# Side-chain replacements in a minibinder for an FMN-binding protein

The target was an FMN-binding protein from an uncultured *Draconibacterium* species, possibly a single domain of it.

Target sequence: MMKVYTLTFLFIVLAFTNSRDNDIYSNEQAEKIAKIALKDKSITLQEKLEFTEYFEKSESVSFYVCSRDNAETFYVIISQAPGRYDLFDYLIAVNSNLEVEQVRVLKYRSEHGGEIASKKWLEQFVGYSSGELKYKKDISAISGATISANSITNDVQLVLNILRSNLEVK

The site comprised a helix and loop bearing Lys32, Ile33, Ile36, Ala37, Lys39 and Lys41, a strand from Arg104 to Lys107, and the adjoining stretch from Tyr108 to Lys119. The binder was a helical protein of 79 residues.

Starting binder: MSLEEEQEEEFLEAVAEAAEDPAFRSILESGPDSVEQAFLYLYTSSGFEPLVDEHLDPYLDSDDDAEFDAYIREGLERA

Predicted complex (target, then binder):
């Protein structure tokens, strides 16, 4: 006889979000999330980057400078993107040349469309740096998660542009 | 009961509890990345951090997720 109570608990936590200035995760959590999501225990979080110029993005996003193996520097972006009914949280690892290395879904909140977390599908973003990505042209379709797939395709472009613009101009 | 058996049972119970969430099931049933997604879900959910910390090093050091995959599969069946 399984308990239903924990399902209700989880959905209540997501109802209260009214500020994009609030981080989804603490720095300690973000570091451990990066280790888990990228399966790399050598990752350490060095700095959270504070930018003032993402007026086009209403959902939360956080930018971090991280190091790994032999003190190699790279970036981690933790971002929220809209799905059909709920936001989902995802992570982008970006190398020092500002190219996407990995994309990983962190927290998905809908009973449908979990296919968006497929590493094989998410590999299509690897190597992206700038320019236009078009869903169903540059990024192949995925059954069962069309809304989320289009959303993350757009959000990756937006957050990479935010990162690049703030690092190259400042 | 040994410490390892108690820790295994705690992990199984956590997966079973999490599996009551249709979103968790949607992620785990959609592809081969179930172990990573279970750890991420548990870590990002309140109250499971100590459990994830306890198993994190074995997970990060493992090239083969079969043991954790078996735990996750059994936890899903309990739900």
């Amino acid at each position: 006889m399984m308990k239903v109570y924990t399902l209700t608990f989880l959905f209540i936590v997501l109802a209260f979000t009214n500020s994009r200035d609030n981080d989804i995760y603490s720095n300690e959590q973000a570091e451990k999330i990066a280790k888990i999501a990228l399966k790399d225990k050598s990752i350490t979080l060095q700095e959270k980057l504070e930018f003032t110029e993402y007026f086009e993005k209403s959902e939360s996003v956080s930018f971090y400078v991280c190091s790994r193996d032999n003190a190699e520097t790279f970036y981690v972006i933790i971002s929220q993107a809209p799905g059909r009914y709920d936001l989902f949280d995802y992570l982008i690892a970006v190398n020092s040349n500002l190219e996407v290395e990995q994309v990983r879904v962190l927290k998905y909140r809908s009973e449908h469309g979990g296919e968006i977390a497929s590493k094989k599908w998410l590999e299509q973003f690897v190597g992206y740096s700038s320019g236009e990505l078009k869903y169903k042209k540059d990024i192949s379709a995925i059954s069962g998660a069309t809304i989320s797939a289009n959303s993350i395709t757009n959000d990756v472009q937006l957050v990479l542009n935010i990162l690049r613009s703030n690092l190259e101009v400042k | 009961m040994s410490l390892e058996e108690e820790q295994e049972e705690e992990f199984l119970e956590a997966v079973a509890e999490a599996a009551e969430d249709p979103a968790f099931r949607s992620i785990l049933e959609s592809g081969p990345d179930s172990v990573e997604q279970a750890f991420l879900y548990l870590y990002t959910s309140s109250g499971f951090e100590p459990l994830v910390d306890e198993h994190l090093d074995p997970y990060l050091d493992s090239d083969d997720d079969a043991e954790f995959d078996a735990y996750i599969r059994e936890g899903l069946e309990r739900a």

All structures and binding changes were computed, reflecting a model's assessment of each interface rather than any measurement. Each mutant was made from, and compared with, the best design so far, called the template.

## 1. E17L/Q37L/L40Y/S46I

Against the template, E17L/Q37L/L40Y/S46I lost heavily in predicted binding. Binder Gln37 had hydrogen-bonded to the backbone of target Val105, which leucine cannot do, and binder Leu40 had rested on target Ile36, Ala37 and Leu106. The other replaced residues had lacked steady contacts. The mutant could not be docked reliably, leaving the cause uncertain.

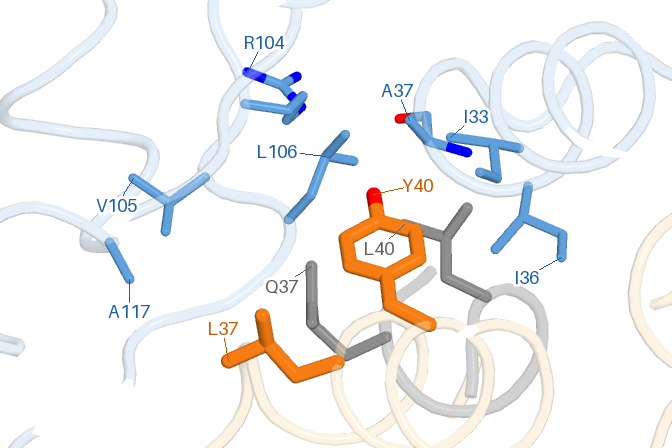
L40Y and Q37L near target Ile36, Ala37, Val105 and Leu106, with old side chains gray, new ones orange and target residues blue. Only one of the repeated predictions is pictured each time, with dashes for its possible hydrogen bonds; a bond that most other predictions lack is treated as absent in the text.

## 2. I27V

Given I27V, the binder was expected to bind no differently. Ile27, in its second helix, had touched target Tyr108 and Gly114. The shorter valine kept only Tyr108, suggesting that the extra reach mattered little.

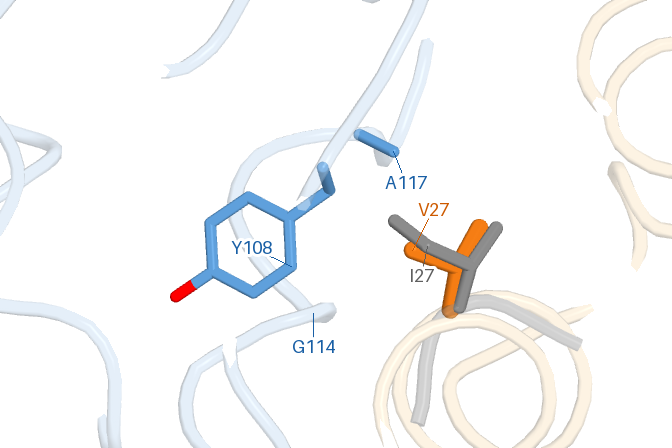
I27V beside target Tyr108, Gly114 and Ala117.

## 3. A23G

Under A23G, predicted affinity moved downward. Binder Ala23 had fitted against target Arg109 and Ser110, whereas glycine only grazed that loop. Losing the methyl group probably cost packing and helix stability, although binder Ile27 gained contact with target Ala117.

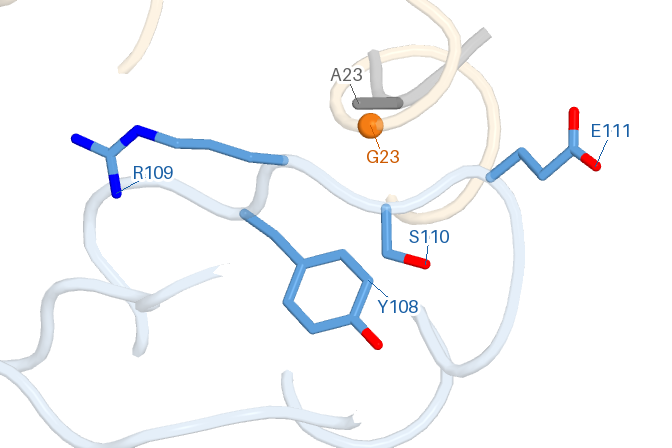
A23G against the target loop from Tyr108 to Glu111.

## 4. L12R/I27V/S45T/D65L

For L12R/I27V/S45T/D65L, the computed change in binding was an increase, and this mutant became the template. Binder residue 12 stayed off the interface, Val27 retained target Tyr108, and Thr45 preserved serine's hydrogen bond to target Lys107. Binder Leu65 exchanged a salt bridge with target Lys39 for packing, plausibly along the lysine's hydrocarbon stem.

Nearby, binder Asp57 gained a salt bridge to target Lys41, and binder Tyr59 formed hydrogen bonds with target Ile36 and Lys39. A better-seated fourth helix may explain the gain, but no single replacement could be credited.

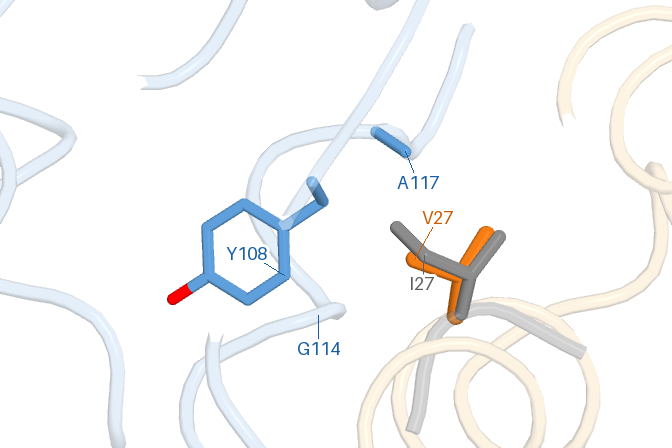
I27V with target Tyr108, Gly114 and Ala117.

## 5. D63E

D63E left modelled binding essentially as it was. Binder Asp63, in a loop, had only brushed target Lys39, and glutamate found no steady partner. There was apparently little to lose here.

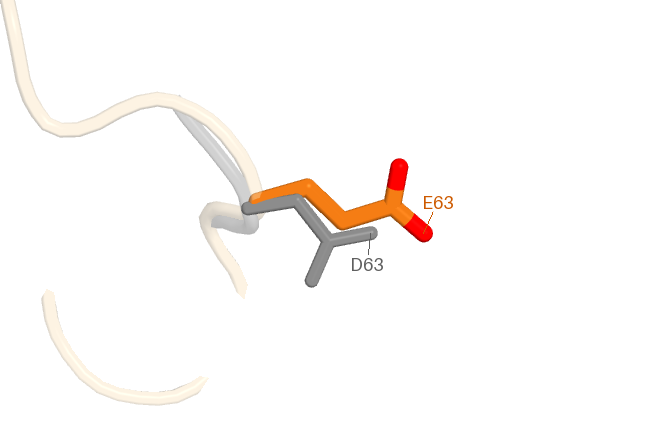
D63E, with no target residue close enough to be drawn.

## 6. A23P/D33N/T44I/L60N

With A23P/D33N/T44I/L60N, predicted binding fell steeply. The pose shifted, and binder Ser26 lost its hold on target Glu111. Binder Pro23 still met target Arg109 and Ser110, but proline can distort a helix. Binder Asn33 moved its hydrogen bond from the backbone of target Lys119 to that of Ala117, while binder Ile44 traded target Lys107 for Ile33 and Leu106.

Binder Leu60 had lain against target Lys35, Lys39 and Lys41, a broad contact that the polar asparagine largely gave up. Any of these changes could have contributed.

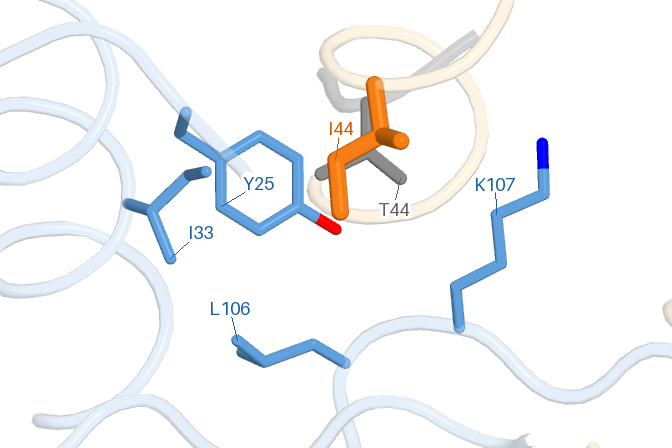
T44I near target Tyr25, Ile33, Leu106 and Lys107, with the old binder laid onto the new pose.

## 7. S26Y/Y41W/L56V/D61Q

S26Y/Y41W/L56V/D61Q lost to the template in predicted binding. Binder Ser26 had hydrogen-bonded to the backbone of target Glu111 and Gly114, whereas the bulky tyrosine bonded to Glu115 instead. Binder Trp41 kept target Lys107 and added a backbone bond to Tyr108, and binder Val56 still touched target Ile36.

Neutral Gln61 gave up the binder's salt bridge to target Lys41, and the bridge from binder Asp57 also vanished. The new contacts seemingly did not repay these losses.

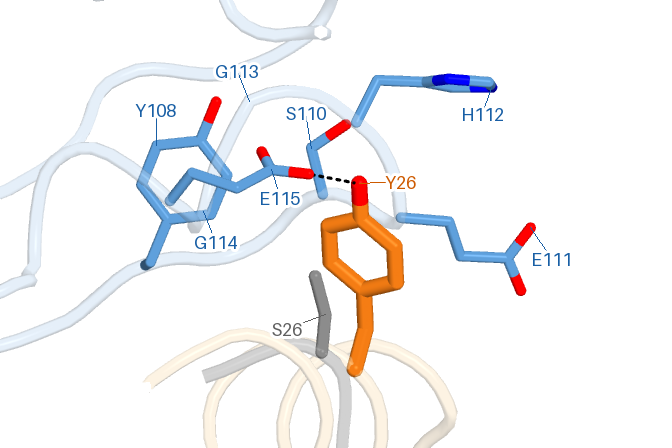
S26Y beside target Glu111, Gly114 and Glu115.

## 8. A23G/L56K

Given A23G/L56K, the binder was predicted to bind far worse. Glycine again loosened contact with target Arg109 and Ser110. Binder Leu56 had packed on target Ile36, but lysine found no steady partner, perhaps because a positive charge suited neither that nonpolar residue nor the surrounding lysines. Binder Tyr43 and Thr45 also lost contacts.

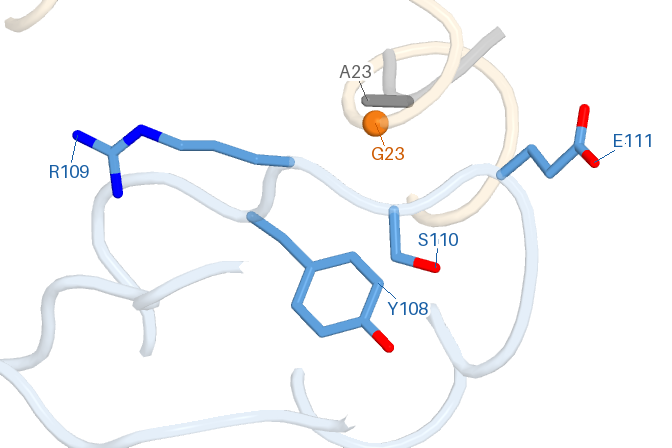
A23G near target Tyr108, Arg109, Ser110 and Glu111.

## 9. S30G/P32A

Under S30G/P32A, computed affinity moved upward, and the pair entered the template. Binder Ser30 had packed on target Glu115, which glycine merely skimmed. In the following loop, binder Ala32 reached target Ala117, where proline had made no steady contact. Binder Val27 also met Ala117, and binder Asp33 formed a salt bridge with target Lys119. Together, the smaller and less constrained residues may have let this turn settle closer.

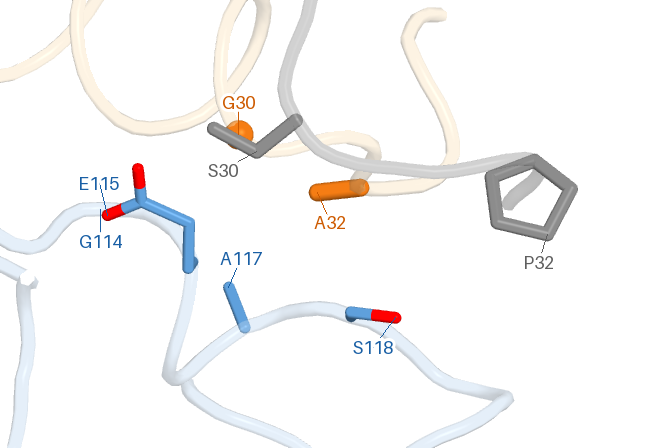
S30G and P32A beside target Gly114, Glu115, Ala117 and Ser118.

## 10. A23E/G30S/A32G/D53E

For A23E/G30S/A32G/D53E, the predicted change in binding was a large decrease. Binder Glu23 kept contact with target Arg109 and Ser110, Ser30 hydrogen-bonded to the backbone of target Glu115, and Glu53 preserved the salt bridge to target Lys32. However, binder Gly32 and Val27 both lost target Ala117. That loss, or a charge placed near target Glu111, could have been responsible.

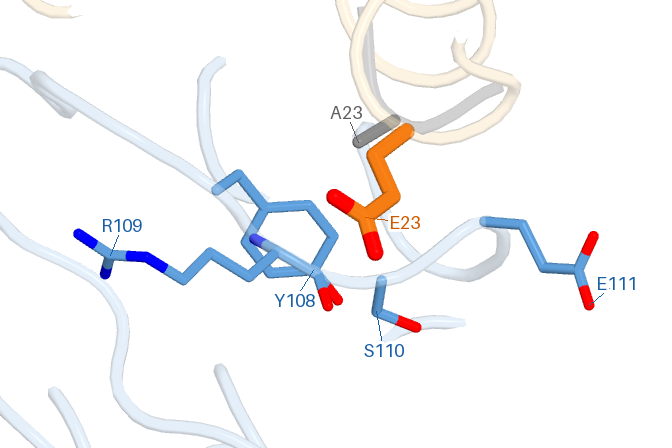
A23E against target Arg109, Ser110 and Glu111.

## 11. H55L

H55L boosted predicted binding and was carried forward. Neither histidine nor leucine at this position in the binder's fourth helix steadily touched the target, so contacts did not explain the result. Leucine favors helices and may have steadied this one.

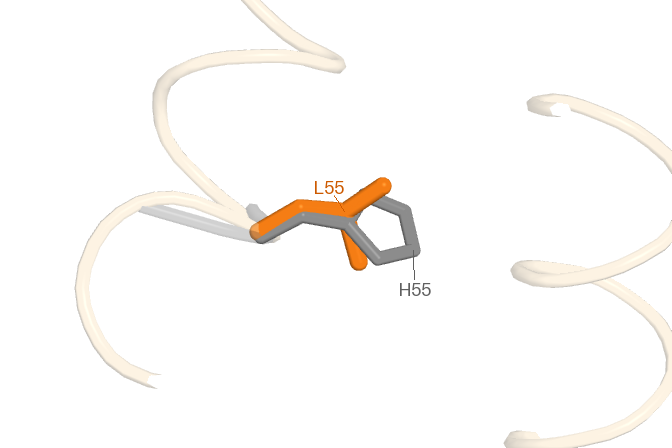
H55L, with no target residue within drawing range.

## 12. A23V/L56E

With A23V/L56E, modelled binding dropped sharply. Binder Val23 extended alanine's contacts to target Glu111, while binder Glu56 abandoned target Ile36 for a salt bridge with Lys32. The binder also lost its packing on target Ala117 and the bridge between its Asp33 and target Lys119. The new ion pair was apparently poor compensation, although the branched valine may have shared the blame.

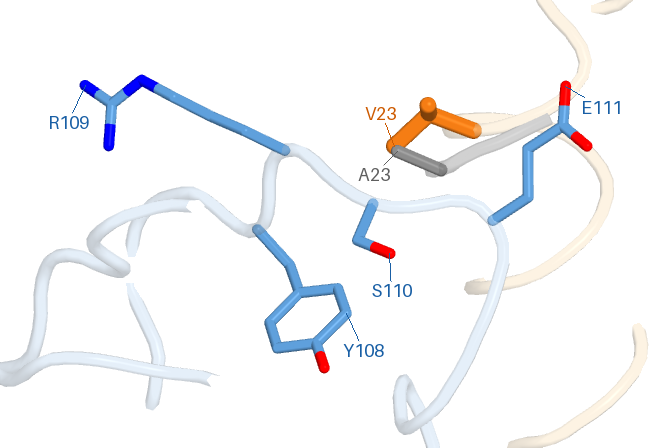
A23V against target Arg109, Ser110 and Glu111.

## 13. A23Q/E36F

Against the template, A23Q/E36F lost badly in computed binding. Binder Gln23 added a hydrogen bond to the backbone of target Arg109. Binder Glu36, in the third helix, had paired with target Arg104 and Lys119, whereas phenylalanine merely leaned on Arg104. Binder Asp33 lost its bridge too. Dismantling this charged cluster was a plausible cause, though not an isolated one.

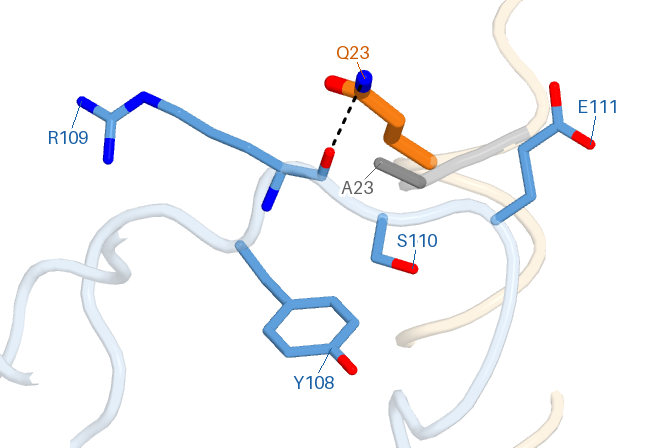
A23Q beside target Tyr108, Arg109 and Ser110.

## 14. E20R/A23G

Given E20R/A23G, the binder was expected to bind about as well as the template. Binder residue 20 had no steady contact with either charge, and Gly23 again barely reached the target loop. Binder Ser26, Val27 and Thr44 gained contacts with target Tyr108, Gly114 and Ile33, respectively, perhaps offsetting the missing methyl. The cost of glycine thus seemed to depend on context.

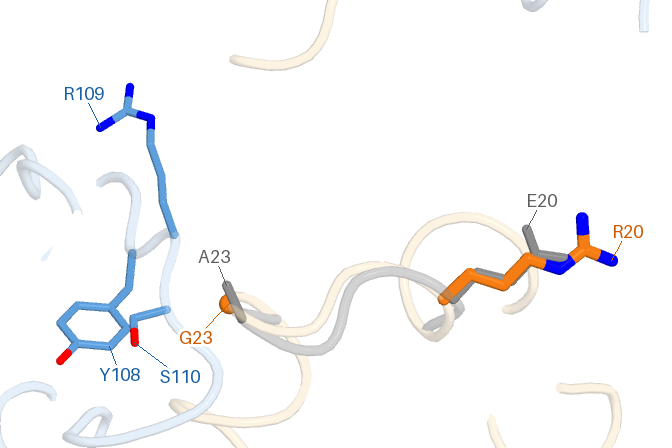
A23G and E20R, with target Tyr108, Arg109 and Ser110 drawn and the old binder laid onto the new pose.

## 15. L56D

Under L56D, predicted affinity moved far downward. Binder residue 56 left target Ile36 and touched Lys41 instead. Binder Tyr59 lost both its packing and its hydrogen bond to Ile36, and binder Asp57 lost its salt bridge. This lone replacement suggested that leucine's nonpolar contact held its neighbors in place, in keeping with the losses in mutants carrying lysine, glutamate or the shorter valine here.

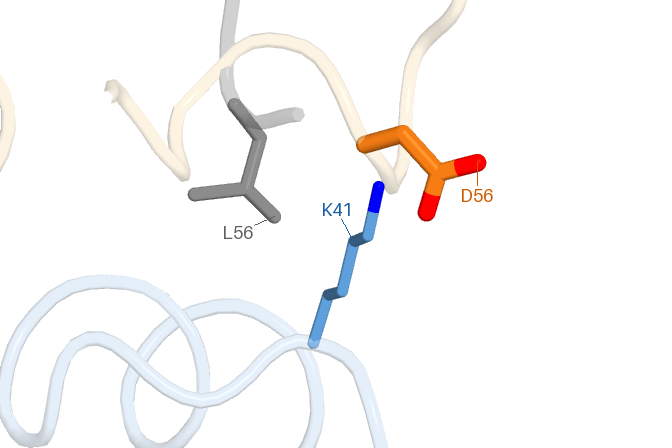
L56D near target Lys41, with the old binder laid onto the new pose.

## 16. A23S/L40Y

For A23S/L40Y, the computed change in binding was a decrease. Binder Ser23 kept alanine's contacts and added a hydrogen bond to the backbone of target Tyr108. Binder Tyr40 retained leucine's partners, target Ile36, Ala37 and Leu106, and also reached Ile33. The contacts did not account for the loss, though a large ring with a hydroxyl may have suited this nonpolar patch poorly.

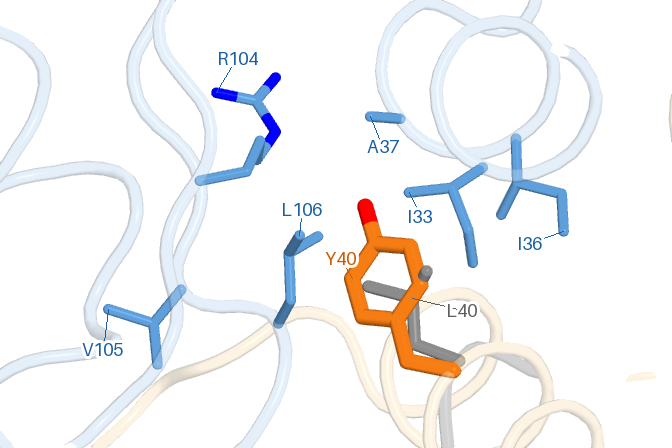
L40Y among target Ile33, Ile36, Ala37 and Leu106.

## The resulting design and the preferences of the site

The best design was mutant 11, carrying L12R/I27V/S30G/P32A/S45T/H55L/D65L. It was predicted to bind far better than the starting binder, with a confidently modelled interface.

Final binder: MSLEEEQEEEFREAVAEAAEDPAFRSVLEGGADSVEQAFLYLYTTSGFEPLVDELLDPYLDSDDLAEFDAYIREGLERA

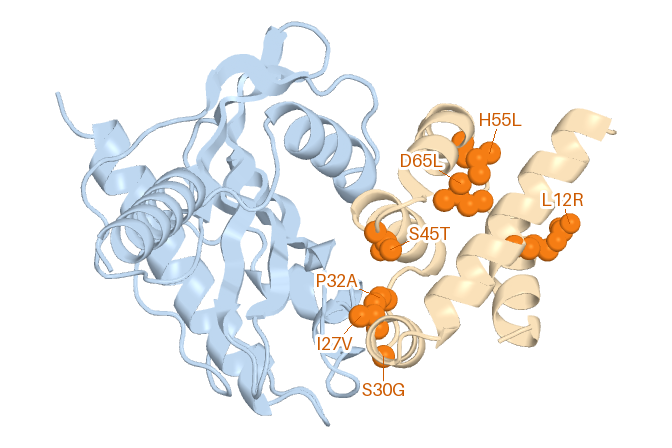
The final complex, with the target pale blue, the binder pale orange and side chains differing from the start as orange spheres.

The predictions favored nonpolar coverage of target Ile36 and its neighbors by binder Leu40, Tyr43, Leu56 and Tyr59, with Leu60 and Leu65 lying along nearby lysines. Leu56 had the clearest support, and charge there was consistently associated with large losses. Around this core, the favored design placed acids opposite the target's basic residues: Asp33 at Lys119, Glu36 at Arg104 and Lys119, Asp53 at Lys32, and Asp57 and Asp61 at Lys41. Binder Gln37 supplied a hydrogen bond to the target strand.

Against the target stretch from Tyr108 to Ala117, the predictions favored compact binder residues: Ala23, Ser26, Val27, Gly30 and Ala32. Leucine was also preferred at position 55, away from the interface. Mutants that enlarged residues 23, 26 or 40, or removed the acid at 36 or 61, all fared worse, so these changes appeared best avoided, although each was tested only alongside other replacements.